# Substitutions in a minibinder against a BspA family leucine-rich repeat protein

The binder covered a stretch of loops on a BspA family leucine-rich repeat surface protein from Bacilli. Aromatic and aliphatic side chains lay there among acidic and basic ones, facing helices 2 and 3 of the 63-residue minibinder.

Target sequence: MTDMSYMFDACSGLQTLDVSNFETSQVTDMSSMFDACSGLQTLDVSNFDTSQVTNMRGMFFLCTGLQTLDVSNFDTSQVTDMNNMFAGCKALQTLDLSNFNTNQVTDMAGMFSSCDKIQTVNVSNFDTSQVTNMRGMFSHCWELQALDVTKFDTSKVTDMSDMFYGCKELQTLDVSNFDTSQVIYMSDMFGEC

Starting binder: MEKILKILKSAKPKNKEEVDDEIDEIYLEMRKKYGPEKFKKGGSDFQYELLKVREEVIKEIEK

Modelled complex:
Amino acid sequence: MTDMSYMFDACSGLQTLDVSNFETSQVTDMSSMFDACSGLQTLDVSNFDTSQVTNMRGMFFLCTGLQTLDVSNFDTSQVTDMNNMFAGCKALQTLDLSNFNTNQVTDMAGMFSSCDKIQTVNVSNFDTSQVTNMRGMFSHCWELQALDVTKFDTSKVTDMSDMFYGCKELQTLDVSNFDTSQVIYMSDMFGEC
Amino acid sequence: MEKILKILKSAKPKNKEEVDDEIDEIYLEMRKKYGPEKFKKGGSDFQYELLKVREEVIKEIEK
């Protein structure tokens, strides 16, 4: 099976889901796999082989009940699309992305949008050199207290609108290394901070 | 965005939880209407608009 996109799409009534026996080694598309699974409070994806996955767009979009999610087993080296991957995970408190390889990612728009409860997320390992879209990437991270984006390469980014909109608890943010020469859309980038 | 905002406000949500319940319903209805193929590359604008409307209404309620 190469396509698991939308497999549990809109399963809002599910409170538990056991995917431990899924064979994912041939899967290339996991976009929206758990889209709107708002009833899930836990999800164990530790058996997933993501080494062939190229698309993780919206994989956990509106998983509003998840308080934790362990993706440390994910191999993201072939992923090109992380648009809205964790957007709307409003109960998620921590997220360890230290094993993510983002060197082929072109779209990070909304990746952490409306992660209401995250206080920190370490993105210092992200390679953003191929990213063109950062629209709303950290929009409405209401409890975010610290964020290091000094390693971001924004030379290809065309959309930064809403990027940090609504980060009400963020005390400092160093964007001195941002290259805005290709940016077309920058509205509300720091609104409500 | 105008259509989403109108639907959400007509439900007259009183708090964040009621806003999110209505957001889930709006999203699920749209997913039924358009199917998964329309959301693979083009659905991100709808997702973005949905969350933006969510935040606007929550902000109004918290005043």
């Amino acid at each position: 099976m190469t396509d698991m996109s939308y497999m549990f799409d809109a399963c809002s009534g599910l409170q538990t889901l056991d995917v431990s026996n899924f064979e994912t080694s041939q899967v290339t598309d996991m976009s929206s796999m758990f889209d709107a699974c708002s009833g899930l409070q836990t999800l164990d994806v530790s058996n997933f082989d993501t080494s062939q996955v190229t698309n993780m767009r919206g994989m956990f979009f509106l998983c509003t009940g998840l308080q934790t999610l362990d993706v440390s087993n994910f191999d993201t080296s072939q992923v090109t699309d992380m648009n809205n991957m964790f957007a709307g995970c409003k109960a998620l408190q921590t997220l360890d992305l230290s094993n993510f390889n983002t060197n082929q990612v072109t779209d990070m728009a909304g990746m952490f949008s409306s992660c209401d409860k995250i206080q920190t997320v370490n993105v210092s390992n992200f390679d953003t050199s191929q990213v063109t879209n950062m629209r709303g990437m950290f929009s409405h991270c209401w409890e975010l207290q610290a964020l290091d984006v000094t390693k971001f390469d924004t030379s290809k980014v065309t959309d930064m609108s809403d990027m940090f909109y609504g980060c009400k608890e963020l005390q400092t943010l160093d964007v001195s290394n941002f290259d805005t020469s290709q940016v077309i859309y920058m509205s509300d980038m720091f609104g409500e901070c | 965005m105008e259509k989403i905002l109108k639907i959400l406000k007509s439900a007259k949500p009183k708090n964040k939880e009621e806003v999110d319940d209505e957001i889930d319903e709006i999203y699920l209805e749209m997913r039924k209407k358009y199917g998964p193929e329309k959301f693979k590359k083009g659905g991100s604008d709808f997702q973005y608009e949905l969350l933006k409307v969510r935040e606007e209404v929550i902000k109004e309620i918290e005043k």

All structures and binding effects here were computed, not measured. Each candidate was built on and compared with the incumbent, the best design up to that point.

## D24I

Binder D24, on helix 2, only grazed target S38 and L62. D24I was a likely improvement in predicted binding and became the incumbent. The isoleucine packed against target S38, probably suiting this partly nonpolar spot better than a carboxylate.

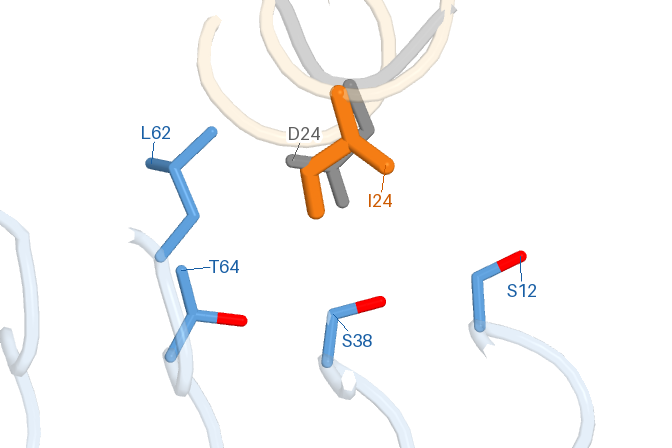
D24I near target S38 and L62, with the old side chain gray, the new one orange and target residues blue. Here and below, any dashes link polar atoms that lie close in one sampled model; the text follows the consensus of the predictions, so the two can differ.

## Y48H

Binder Y48, on helix 3, packed against target R135 and D162 and hydrogen-bonded to the latter. With histidine introduced, the prediction was looser binding, and the incumbent stayed. H48 packed against and hydrogen-bonded to target R135 but lost D162, perhaps because of its shorter reach in this setting.

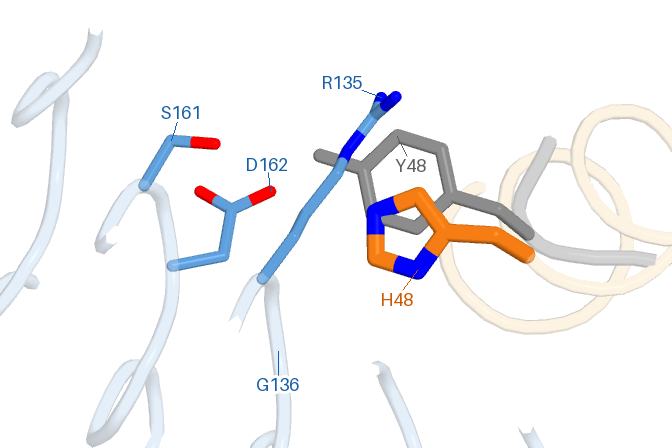
Y48H beside target R135 and D162.

## Y27D, L28N and R54K

Binder Y27 hydrogen-bonded to target D35 and lay against D35, A36, F61 and L62. Binder L28 touched target A10, and binder R54 formed a salt bridge with target D116. The substitutions severely compromised predicted affinity and were dropped. No reliable pose emerged. Replacing nonpolar packing with small polar groups was a plausible cause, but individual effects could not be separated.

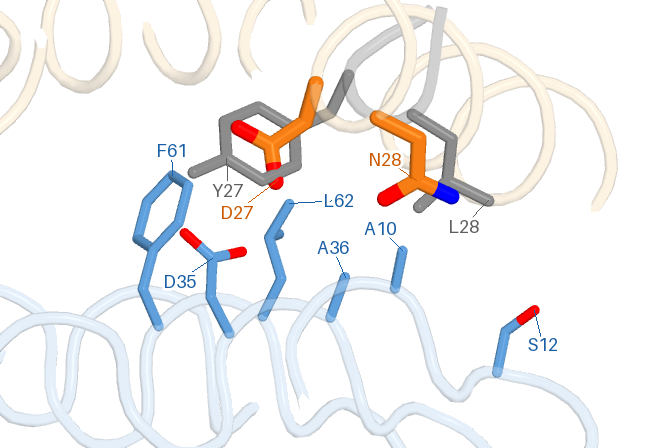
Y27D and L28N with target A10, D35, A36, F61 and L62.

## I24L and L51F

Binder I24 rested on target S38, and binder L51 on target F61, A87 and S114. Following these substitutions, predicted binding was reduced, so neither was kept. L24 barely reached the target, while F51 spread onto target L62, G88 and S113. Binder K40 lost its salt bridge to target D3, suggesting that the changed shapes disturbed the fit elsewhere.

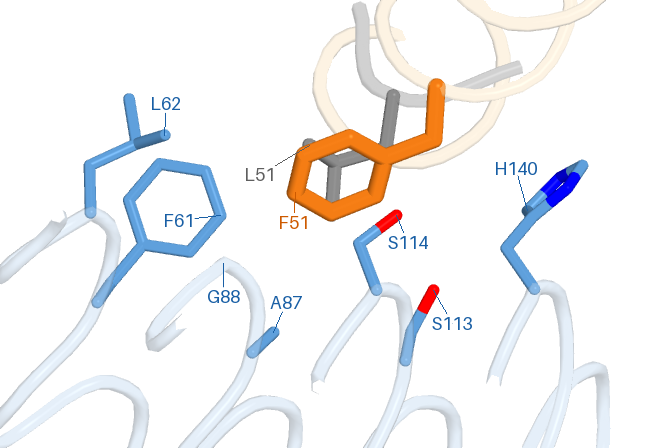
L51F among target F61, L62, A87 and S114.

## Y48H and E55G

Binder Y48 contacted target R135 and D162. Binder E55 hydrogen-bonded to target S114 and packed against H140 and W142, close to the like-charged D116. The pair was a likely gain in predicted binding and was carried forward. This time H48 retained the tyrosine's contacts, while G55 hardly touched the target. Since Y48H alone had scored worse, E55G appeared to make the difference, possibly by relieving repulsion and letting helix 3 settle.

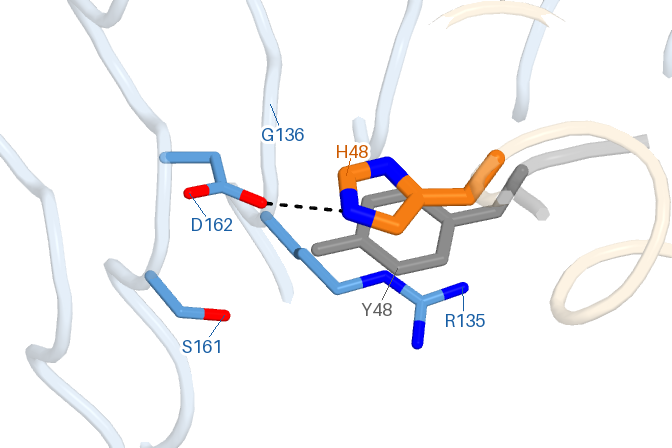
Y48H with target R135 and D162.

## D20L

Binder D20, on helix 2, packed against and formed a salt bridge with target K90, though it lay near target D116. Introducing leucine gave much looser modelled binding, and it was discarded. L20 packed against target T64 and K90, which apparently could not replace the charge pair.

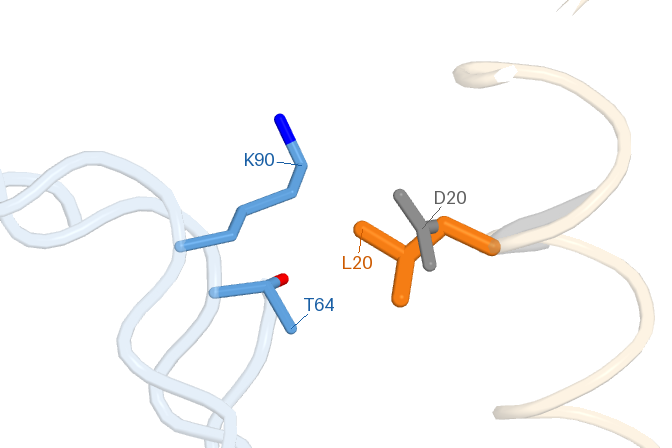
D20L beside target T64 and K90.

## P36L

Binder P36, on helix 3, lay against target Y6. P36L left predicted affinity about the same and was not adopted. Leucine touched the same ring, suggesting that either nonpolar side chain sufficed.

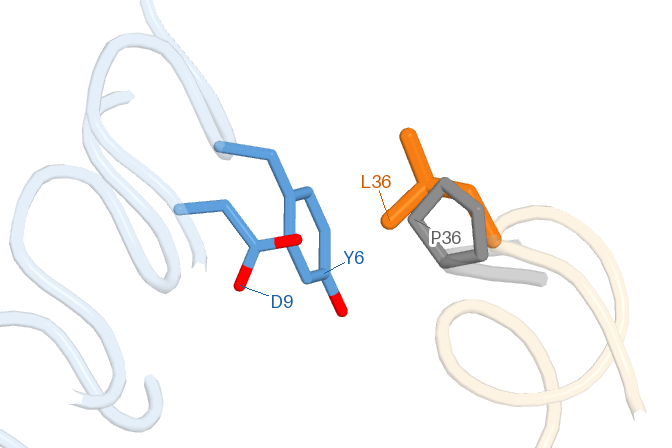
P36L near target Y6 and D9.

## E17Y and D20L

Binder E17 had no steady target contact, while binder D20 paired with target K90. After both substitutions, predicted binding was greatly reduced, and the incumbent stood. Y17 brushed target K90, and L20 packed against target L62, T64 and K90. Binder D21 took up a salt bridge to that lysine, but the result again suggested that the acid was needed at position 20.

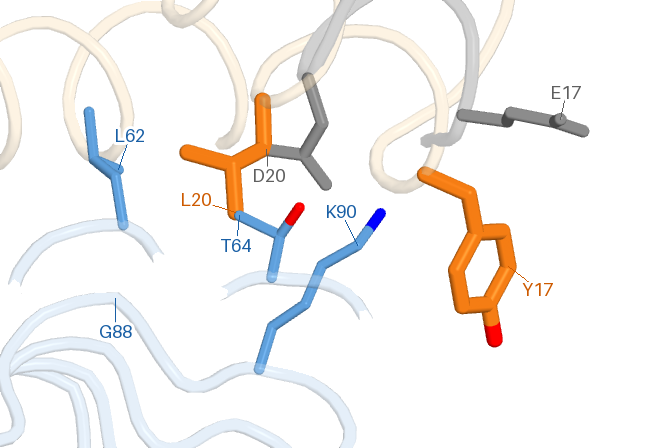
D20L and E17Y with target L62, T64 and K90.

## R54I and I58L

On helix 3, binder R54 paired with target D116, and binder I58 packed against target W142. The combination was a large predicted setback and was set aside. The model found no dependable pose. Losing the salt bridge may have contributed, although I58L was never tested alone.

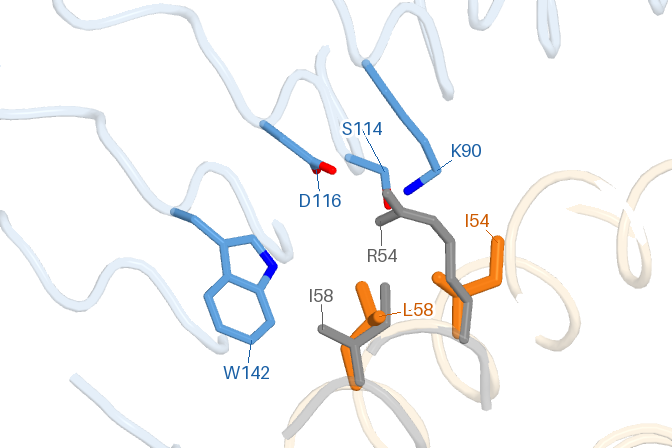
R54I and I58L near target D116 and W142.

## L28P, R31S and E62D

Binder L28 touched target A10. Binder R31 packed against target Y6 and formed salt bridges with D9 and D35, while binder E62 had no lasting contact. With these substitutions, modelled binding loosened, and none was retained. P28 still touched target A10 and D62 stayed free, but S31 only skimmed target D9. The lost salt bridges and a proline within helix 2 were both plausible costs.

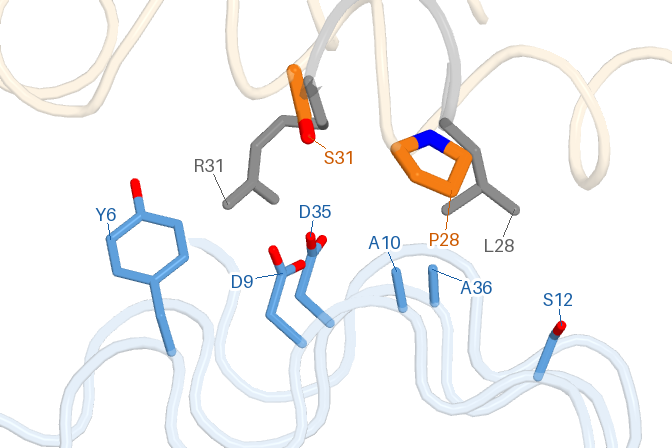
R31S and L28P with target Y6, D9, A10 and D35.

## K16R and G43A

Binder K16, on helix 2, lay against target W142, and binder G43, on helix 3, made no steady contact. The pair boosted predicted affinity and became the incumbent. R16 kept the tryptophan contact despite nearing target K168, and A43 remained off the target. Binder S44 gained hydrogen bonds to target N83 and R135, while binder K40 lost its polar contacts. Arginine's flat guanidinium may have suited the ring, or alanine may have steadied the helix.

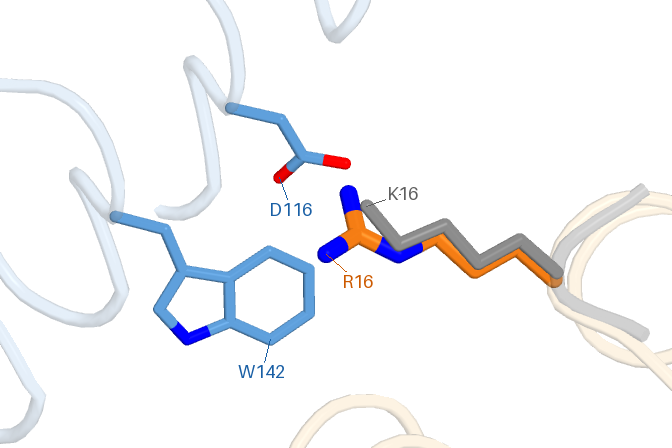
K16R near target D116 and W142.

## G42I, S44P and Q47E

Binder G42 had no steady contact, and binder S44 hydrogen-bonded to target N83 and R135. Binder Q47 packed against target F61 and hydrogen-bonded to N84. Following the substitutions, predicted binding was enhanced, and all were kept. E47 preserved the glutamine's contacts and added a salt bridge to target R57. P44 packed against that arginine and kept the backbone hydrogen bond to target R135, while I42 stayed clear. The new charge pair was a reasonable explanation, though it was not isolated.

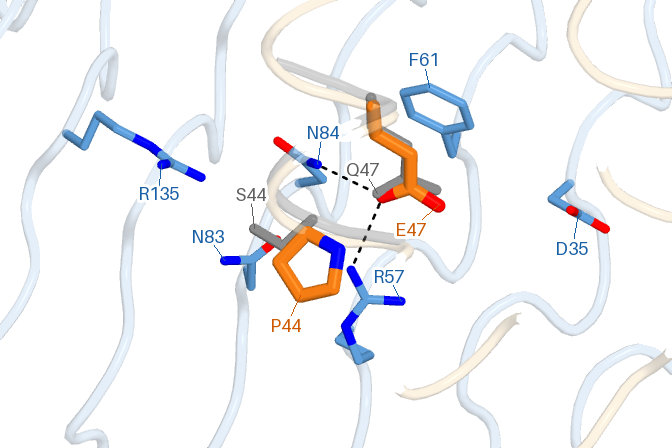
Q47E and S44P among target R57, F61, N84 and R135.

## E17D, R31K and V53A

Binder E17 barely met target K90. Binder R31 packed against target Y6 and D9 and paired with D9 and D35, while binder V53 had no steady contact. The set was a likely improvement in computed binding and went forward. D17 formed a salt bridge with target K90, K31 kept its predecessor's salt bridges, and A53 stayed off the target. Binder R16 also gained a backbone hydrogen bond to target K90, so a firmer hold on that lysine may have helped.

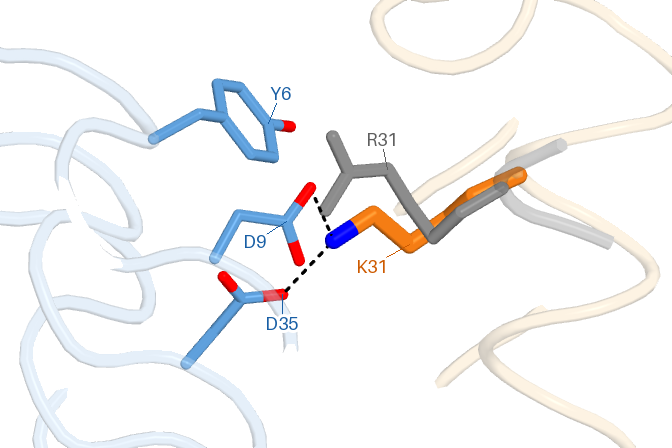
R31K with target Y6, D9 and D35.

## D17F, Y27R and L51Y

Binder D17 paired with target K90, binder Y27 covered target D35, A36, F61 and L62, and binder L51 touched target F61 and S114. Introducing these substitutions gave far looser predicted binding, and they were rejected. No trustworthy pose remained to interpret. Earlier candidates that replaced Y27 or enlarged L51 had also lost ground, always alongside other changes.

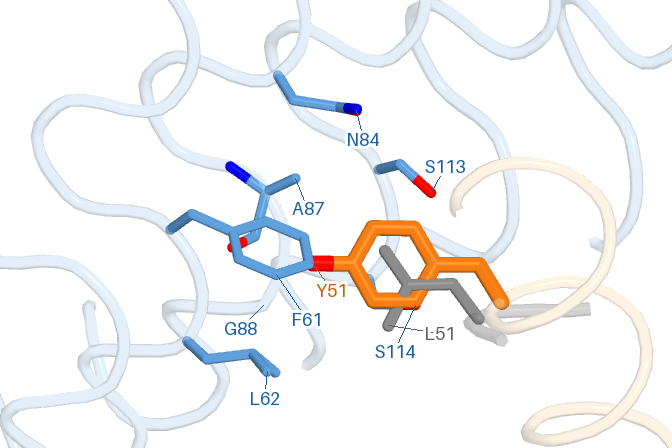
L51Y among target F61, L62, A87 and S114.

## R54E

Binder R54 formed a salt bridge with target D116. R54E compromised predicted affinity, so arginine stayed. E54 paired with target K90 instead, and binder R16 and D17 lost their bonds to that lysine. The reversal seemed to sacrifice one charge pair while competing for another.

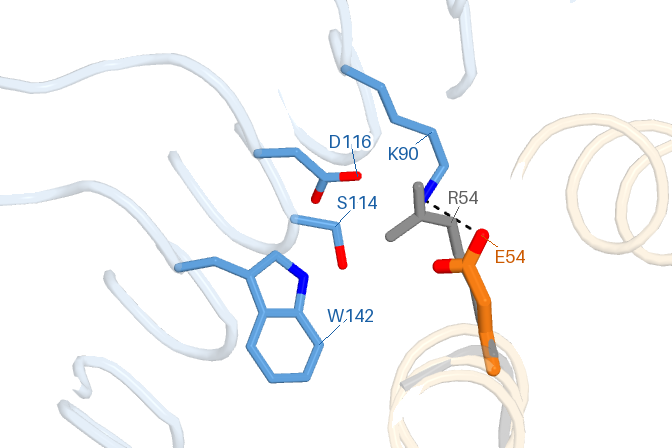
R54E near target K90 and D116.

## E56Q

Binder E56, on helix 3, hydrogen-bonded to target Y165. Following E56Q, predicted binding was essentially unaltered, and the incumbent remained. Q56 made no steady contact, suggesting that the hydrogen bond contributed little.

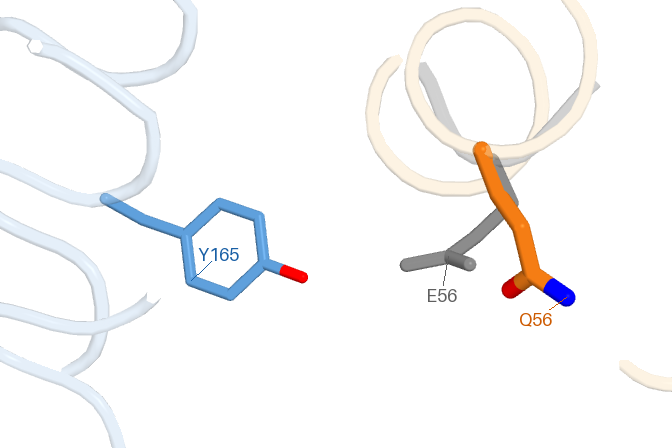
E56Q beside target Y165.

## What the target wants from a binder

The best design carried K16R, E17D, D24I, R31K, G42I, G43A, S44P, Q47E, Y48H, V53A and E55G. Its predicted binding was far better than that of the start, with a confidently modelled interface.

Final binder: MEKILKILKSAKPKNRDEVDDEIIEIYLEMKKKYGPEKFKKIAPDFEHELLKARGEVIKEIEK

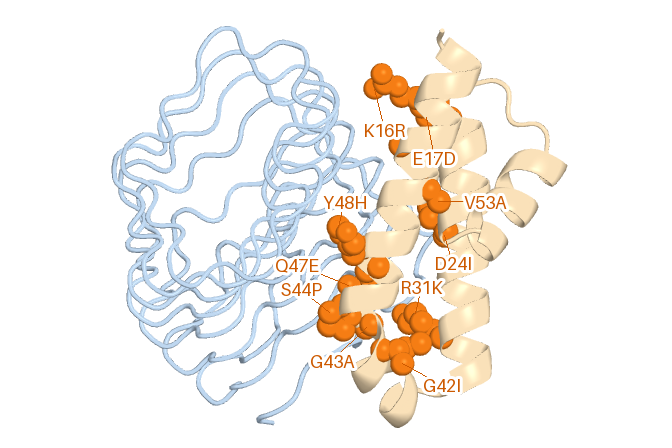
The final complex, with the target pale blue, the binder pale orange and side chains that differ from the start as orange spheres.

The predictions favored a nonpolar center, with binder Y27 and L51 against target F61 and binder I23 and Y27 against target L62. Isoleucine was preferred to aspartate at binder position 24, although its contact did not persist in the final model.

Around that center, they favored matched charges. Binder acids at 17 and 20 met target K90, and those at 45 and 47 met target R135 and R57, respectively. Binder R16 and R54 met target D116, K31 met target D9 and D35, and K52 met target D162. The clearest evidence from single substitutions supported keeping D20 and R54. Binder H48 was favored only in the company of G55, while positions 36 and 56 tolerated the changes tried.

The predictions argued against trading D20 for nonpolar packing or reversing the charge at 54. Less directly, because these came only in combinations, they discouraged charged residues at 27, aromatics at 51, and proline at 28 with a short, neutral side chain at 31.